# Side-chain requirements for a minibinder against a metallo-beta-lactamase domain protein

A site that mixes hydrophobic side chains with loop backbone and charged residues poses a chemical problem: a binder must cover the nonpolar surface without stripping polar groups of water and leaving them unpartnered. The target here, a metallo-beta-lactamase domain-containing protein from unclassified Chloroflexota, presented such a site.

Target sequence: MSLAFRWLGVAGVELRVDGQRLAVDPFFTRPSLMGLINPVRPNAQLVAEKLPACEFVLVTHSHWDHIMDVPDVLRHTQATAIGSVNTCQLLRVLGVDDLQLKETQAGDKLSLGAF

Starting 94-residue minibinder: SDKYFDIIKDIGKNAKKKYKGSKKYYEILISEVKKFFKEIGVSKDFVSGLEILINAYQKQNGKISEKEIKKAVKESKKKKNEYSLIYIFLILIN

Backbone model:
Amino acid sequence: MSLAFRWLGVAGVELRVDGQRLAVDPFFTRPSLMGLINPVRPNAQLVAEKLPACEFVLVTHSHWDHIMDVPDVLRHTQATAIGSVNTCQLLRVLGVDDLQLKETQAGDKLSLGAF
Amino acid sequence: SDKYFDIIKDIGKNAKKKYKGSKKYYEILISEVKKFFKEIGVSKDFVSGLEILINAYQKQNGKISEKEIKKAVKESKKKKNEYSLIYIFLILIN
């Protein structure tokens, strides 16, 4: 058994164990606020290109650059997202199905497939 | 870099640096973002939505409530504002 690692850019990391993939803080979109008349939007095409598959997403912080691309990752891959109460609340508002969310807090020990 | 991102980040950073842990922190966030958004022509409805989020965050001791986010989106008069409201709010309190 080996652990494979891939840097996704910025704070994003992909880990792979036994064919399962865990993405930590995936962030690919480069938003612009100059279009405040139009909504700020993630780049779903880029997200699907950069992370075509994963089984788990770990969101370490309820920060804009840690959350922005997560809804599209979850929609595309059907992964389970793990995060704080605040992170899960934000993801629900952004249209993530509650069945894809797993709340956690500091100190929790989780078993996530091969991880 | 997006110059509006930088200004919003500076509003949040400066308020946090000076007033973190006091009631004045949230008052300054609201007043500075209102001033900036009025200057660049952002709608009053959007600003009102953002104010709801900031006040809820303060009242709930840093917890984010799905109910209050939905209320803020409704107040902003546009369903499409949910991403922008959430991300600007998160930048401000970062």

All structures and binding outcomes described here were computed predictions, and none came from an assay.

In the starting model, binder helix 1 lay against the target loop around Leu33, helix 4 met the target helix bearing Leu90 and Val93, and helix 5 reached target Val40, Trp64 and Met68. Each variant was made from, and compared with, the best design so far, termed the incumbent.

## 1. E75K

With E75K, the binder's predicted hold on the target was essentially unchanged. Neither glutamate nor lysine at this helix 4 position made steady contact with the target, which probably explained why the charge reversal was tolerated. The starting design remained the incumbent.

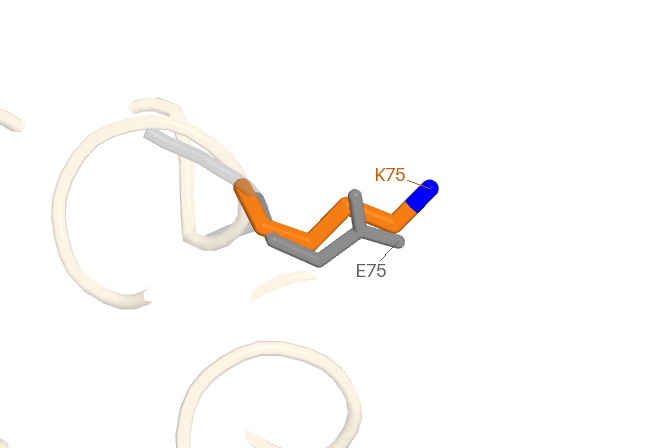
E75K, with the old side chain gray and the new one orange; target residues, blue in other close-ups, are too distant to be drawn. The close-ups each come from a single predicted structure, whose polar contacts are dashed; the text goes by what most predictions agree on, which may be fewer bonds.

## 2. V42K, Y57F, E66D and Y83E

Together, V42K, Y57F, E66D and Y83E had no appreciable effect on predicted binding and were not kept. Binder Lys42 still touched target Leu36, and position 57 stayed outside the interface. Binder Asp66 lost target Val93, while Glu83 gave up the tyrosine's packing against target Pro42 and Leu94. New contacts from binder Lys70 and Tyr87 may have compensated.

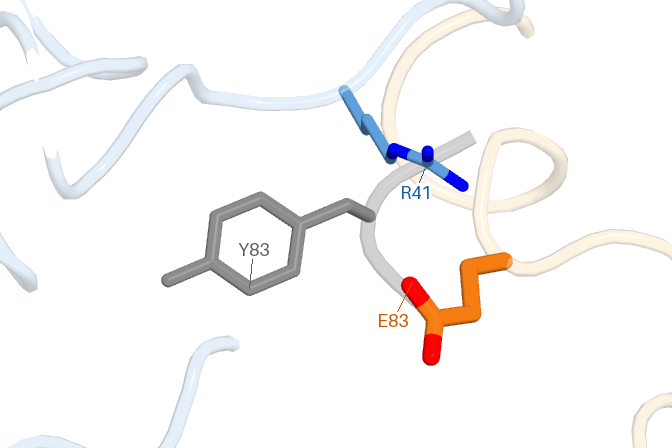
Y83E beside target Arg41, with the old binder laid onto the new pose.

## 3. K63M

The K63M variant was predicted to associate less readily than the incumbent and was discarded. Binder Lys63, in a loop, had only grazed target Asn86, and the methionine variant could not be placed reliably. So marginal a contact did not explain the decline.

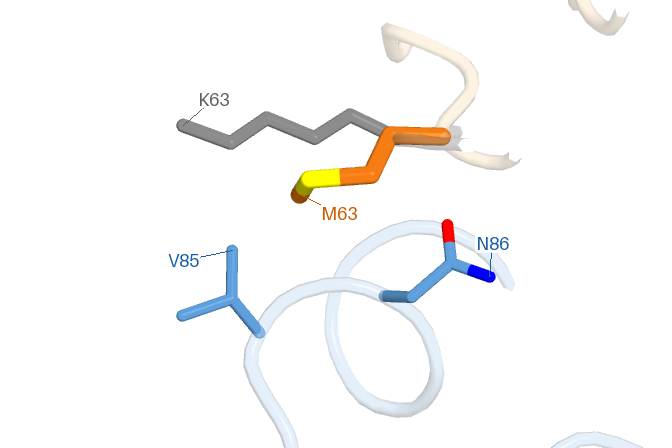
K63M with target Val85 and Asn86.

## 4. E66L

Relative to the incumbent, E66L was expected to bind about equally well and was not adopted. On helix 4, leucine lay against target Arg92 and Val93 just as glutamate had, suggesting that a negative charge was dispensable there in this design.

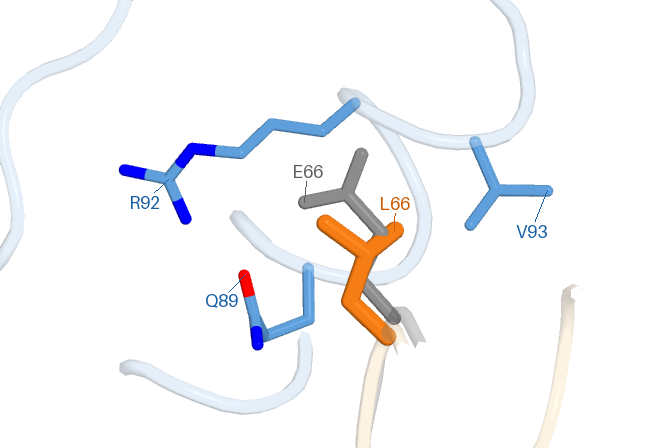
E66L with target Gln89, Arg92 and Val93.

## 5. L90S

With L90S, the modelled hold tightened, and the variant became the incumbent. Binder Leu90, on helix 5, had touched target Trp64 and Leu90; serine kept the tryptophan contact and met target Asp65. A small polar side chain plausibly suited that acidic neighbor better. Packing also shifted elsewhere: binder Glu82 and Tyr83 gained target Leu94 and Met68, respectively, while binder Tyr87 and Ile91 left target Trp64.

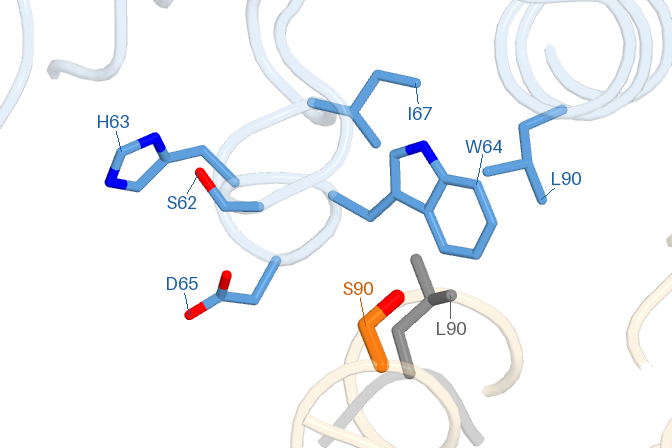
L90S with target residues including Trp64, Asp65 and Leu90.

## 6. K80G

K80G was strongly unfavorable for predicted binding and was rejected. Binder Lys80, in the loop before helix 5, had rested against target Pro39, and the glycine variant had no dependable bound arrangement. Lost packing or added loop flexibility may have been costly in this background.

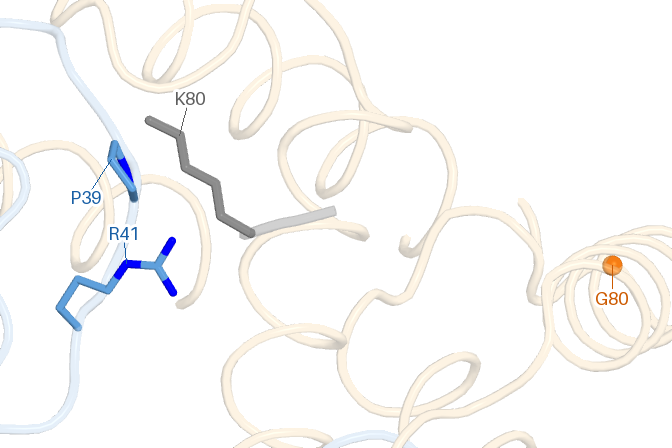
K80G near target Pro39 and Arg41, with the variant laid onto the earlier design's pose.

## 7. V42N, E66Q, K80R and Y83R

The variant carrying V42N, E66Q, K80R and Y83R was predicted to associate far less readily and was dropped. Binder Val42 had made no steady contact in the incumbent, but Glu66 had touched target Arg92 and Val93, and binder Lys80 target Pro39. Binder Tyr83 had covered target Pro42, Met68 and Leu94, a nonpolar patch that might suit arginine poorly. The new complex was uncertain, however, and no single replacement could be blamed.

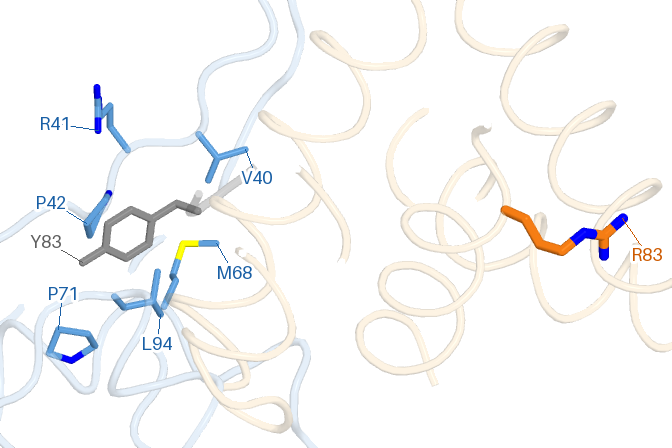
Y83R near target Arg41, Pro42, Met68 and Leu94, with the variant laid onto the earlier design's pose.

## 8. I64M, E66N, K70R and Y87W

Compared with the incumbent, the combination of I64M, E66N, K70R and Y87W was expected to bind far worse and was not kept. Binder Ile64 had contacted target Trp64 and Asn86, while binder Glu66 and, marginally, Lys70 had met target Val93. Binder Tyr87 had fitted among target Pro31, Asp65 and Met68, where tryptophan may have been too bulky. No reliable complex emerged to support this, and the effects could not be separated.

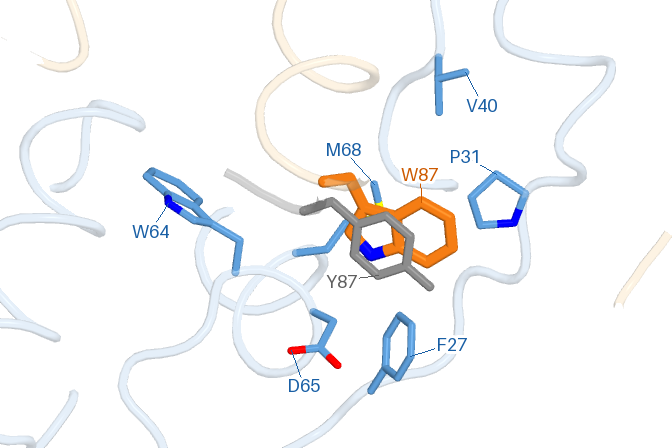
Y87W with target residues including Pro31, Trp64, Asp65 and Met68.

## 9. S84K

With S84K, the predicted grip strengthened, and the replacement joined L90S in the incumbent. On helix 5, Ser84 had touched target Val40 and hydrogen-bonded to its backbone. Lysine instead bonded to the backbone of target Asn38 and lay along Pro39 and Val40. Its long chain probably supplied nonpolar packing while its amino group reached the loop backbone. Binder Tyr87 and Ile88 also gained contact with target Leu33.

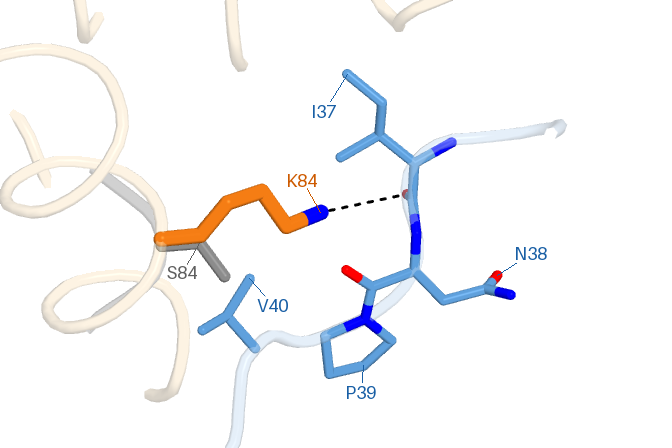
S84K with target Ile37, Asn38, Pro39 and Val40.

## 10. S65L

S65L was computed to be highly unfavorable for binding and was set aside. Binder Ser65, in the loop before helix 4, had only brushed target Gln89, and the variant's placement was unresolved. The contacts offered no explanation for so large a loss.

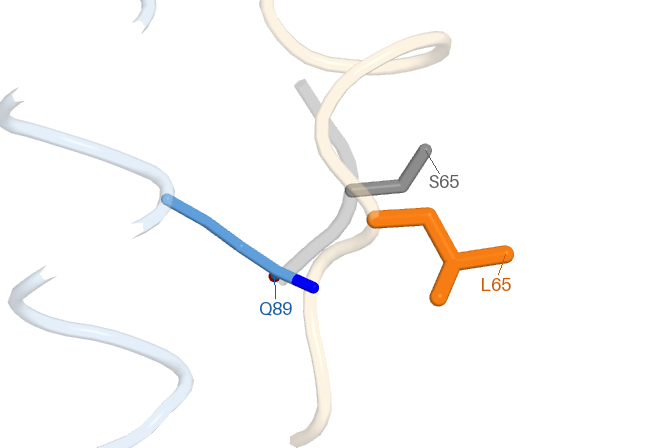
S65L beside target Gln89.

## 11. E66L

Made on the incumbent that now carried L90S and S84K, the E66L variant was predicted to associate much less readily and was rejected. Binder Glu66 had still met target Arg92 and Val93, but leucine now gave no trustworthy complex. The same replacement had been neutral in variant 4, a dependence on background that the contacts did not explain.

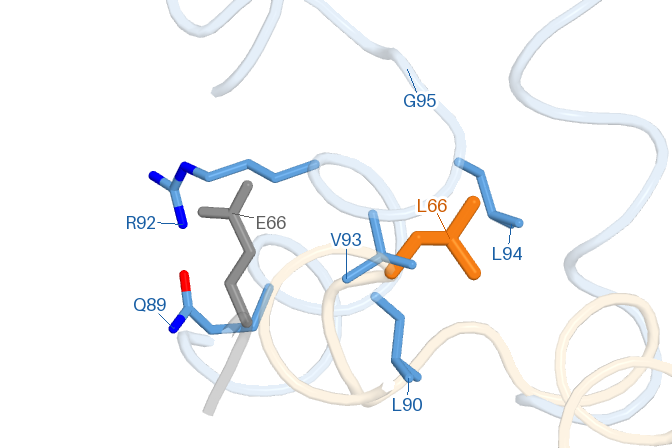
E66L near target Arg92 and Val93, with the variant laid onto the earlier design's pose.

## 12. I40V

Relative to the incumbent, I40V was expected to bind far worse and was discarded. On helix 2, valine actually packed against target Leu36, which isoleucine had scarcely reached, and other contacts formed as well. Meanwhile, binder Ile64 lost its packing against target Asn86 and Leu90. That indirect loss may have outweighed the gains, although it did not clearly account for the size of the decline.

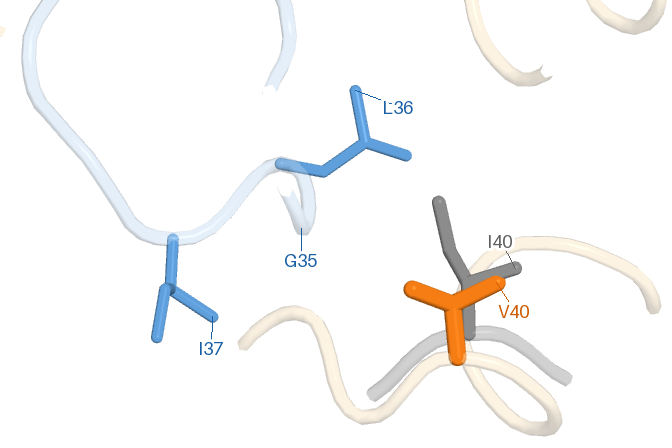
I40V with target Gly35, Leu36 and Ile37.

## 13. E66D, K80Y, E82K and I88L

With E66D, K80Y, E82K and I88L, the modelled hold loosened greatly, and the incumbent stood. The original binder residues had all touched the target: Glu66 at Arg92 and Val93, Lys80 at the like-charged Arg41, Glu82 at Leu94, and Ile88 at Leu33. Without a reliable structure for the variant, the loss could not be traced to any one of these sites.

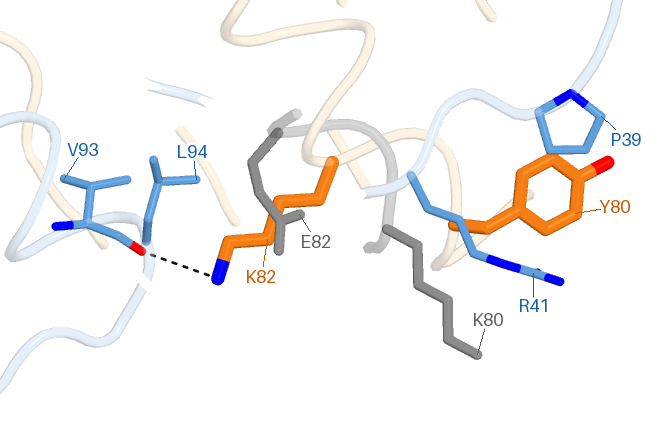
E82K and K80Y with target Pro39, Arg41, Val93 and Leu94.

## 14. S22D, E66D, Y83E and K84S

Combining S22D, E66D, Y83E and K84S was very unfavorable for predicted binding, and none was retained. Binder Ser22 had made no steady contact. The other replacements shortened binder Glu66, put a carboxylate where Tyr83 had covered nonpolar target surface, and undid the beneficial S84K. The bound geometry was uncertain, and because E66D and Y83E had been tolerated in variant 2, their share of the loss was unclear.

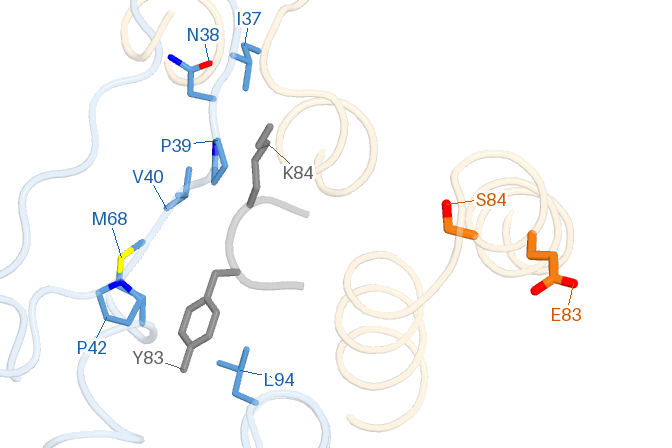
K84S and Y83E near target Asn38, Val40, Pro42, Met68 and Leu94, with the variant laid onto the earlier design's pose.

## 15. K63A, I64L, K79E and K80G

The variant with the loop replacements K63A, I64L, K79E and K80G was predicted to associate more readily and became the incumbent. Binder Leu64 preserved the contacts with target Trp64, Asn86 and Leu90, and its backbone gained a hydrogen bond to target Gln89. Binder Ala63 only skimmed target Asn86, as lysine had, and position 79 remained out of contact.

K80G removed a positive charge beside target Arg41, possibly relieving repulsion. Alone it had been very harmful in variant 6, when the lysine lay against target Pro39 instead. Either the changed background or the accompanying replacements could have made the difference, so credit went to the set.

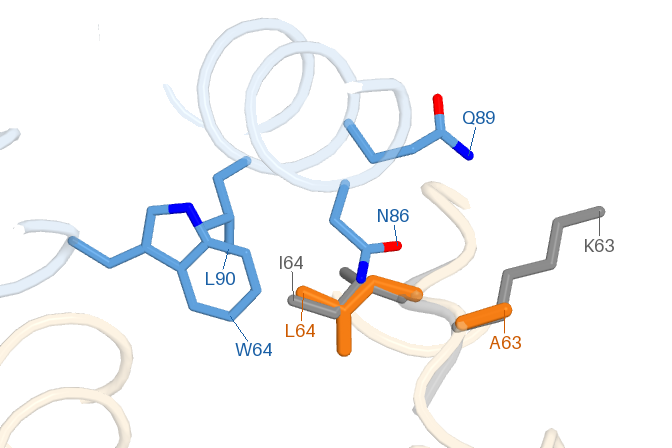
I64L and K63A with target Trp64, Asn86, Gln89 and Leu90.

## 16. E66Q

Against the new incumbent, E66Q was expected to bind about the same and was not adopted. Glutamine kept the contact with target Arg92 and added Val93. Hydrogen bonds from binder Leu64 to target Gln89, and from binder Asn94 to target Ser62 and Asp65, disappeared, suggesting that they were either minor or offset by the added packing.

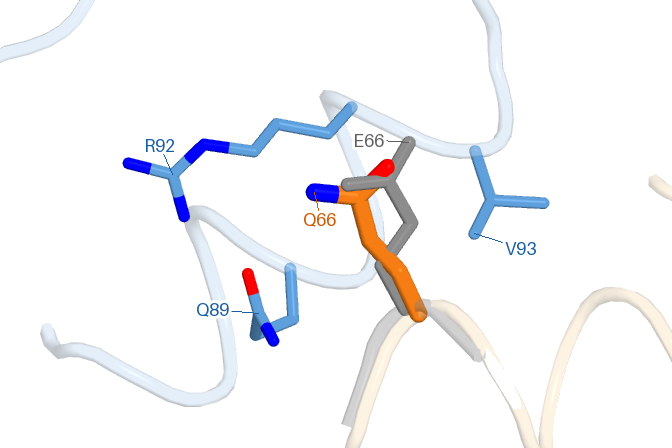
E66Q with target Gln89, Arg92 and Val93.

## 17. F5E

With F5E, the predicted hold weakened sharply, and the variant was rejected. On helix 1, Phe5 had packed against target Leu33, whereas glutamate made only glancing contact with target Pro31 and Leu33. Binder Lys3 also lost target Met34. Exchanging an aromatic ring for a carboxylate probably left this hydrophobic loop poorly covered.

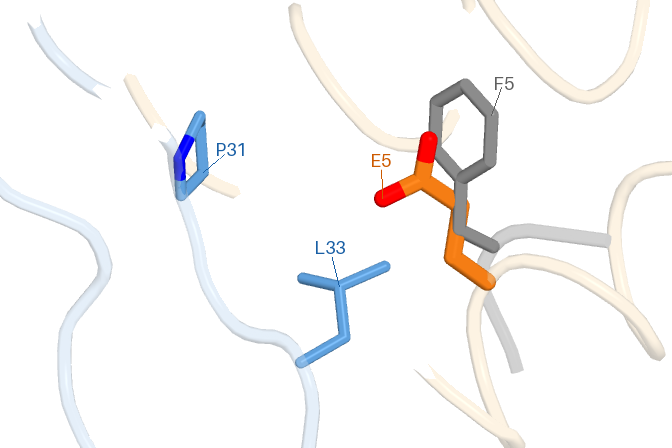
F5E with target Pro31 and Leu33.

## 18. K84L

K84L was unfavorable for computed binding and was not kept. In this incumbent, binder Lys84 had touched target Val40 and hydrogen-bonded to the backbone of Leu36. Leucine shifted to target Gly35 and Leu36 and could offer no side-chain hydrogen bond, while binder Lys3 and Tyr4 lost target Met34. Nonpolar packing alone appeared to be an inadequate substitute for lysine.

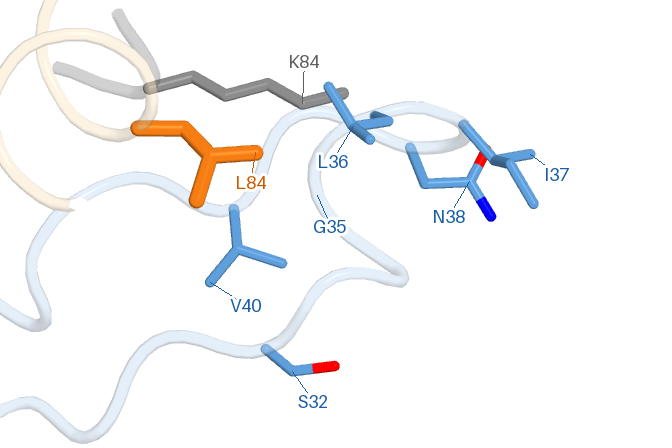
K84L with target residues including Gly35, Leu36 and Val40.

## The resulting design and the preferences of the site

The best design overall was variant 15, carrying K63A, I64L, K79E, K80G, S84K and L90S. It was predicted to bind far better than the starting design, and its interface was modelled with confidence.

Final sequence: SDKYFDIIKDIGKNAKKKYKGSKKYYEILISEVKKFFKEIGVSKDFVSGLEILINAYQKQNGALSEKEIKKAVKESKKEGNEYKLIYIFSILIN

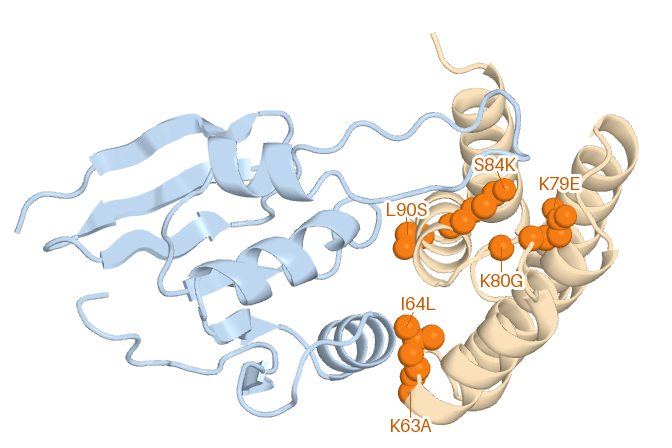
The whole final complex, with the target pale blue, the binder pale orange and side chains that differ from the start as orange spheres.

Binder helix 5 carried much of the interface. The predictions favored a small polar residue at position 90, beside target Trp64 and Asp65, and a long hydrogen-bond donor at position 84, able to reach the target loop backbone. Binder Tyr83 and Tyr87 covered the surface around target Met68, although neither was replaced alone. Binder Ile69 and Ile86, never varied, supplied aliphatic packing around target Leu90.

Elsewhere on the binder, the predictions favored aromatic Phe5 against target Leu33 and isoleucine over valine at position 40. Leu64 and Gly80 were supported only as part of a set. The replacements to avoid were an acid at position 5, methionine at 63, and leucine at 65 or 84. No change to binder Glu66 improved predicted binding, and the differing outcomes of E66L showed that a replacement tolerated in one design needed evaluating again in the next.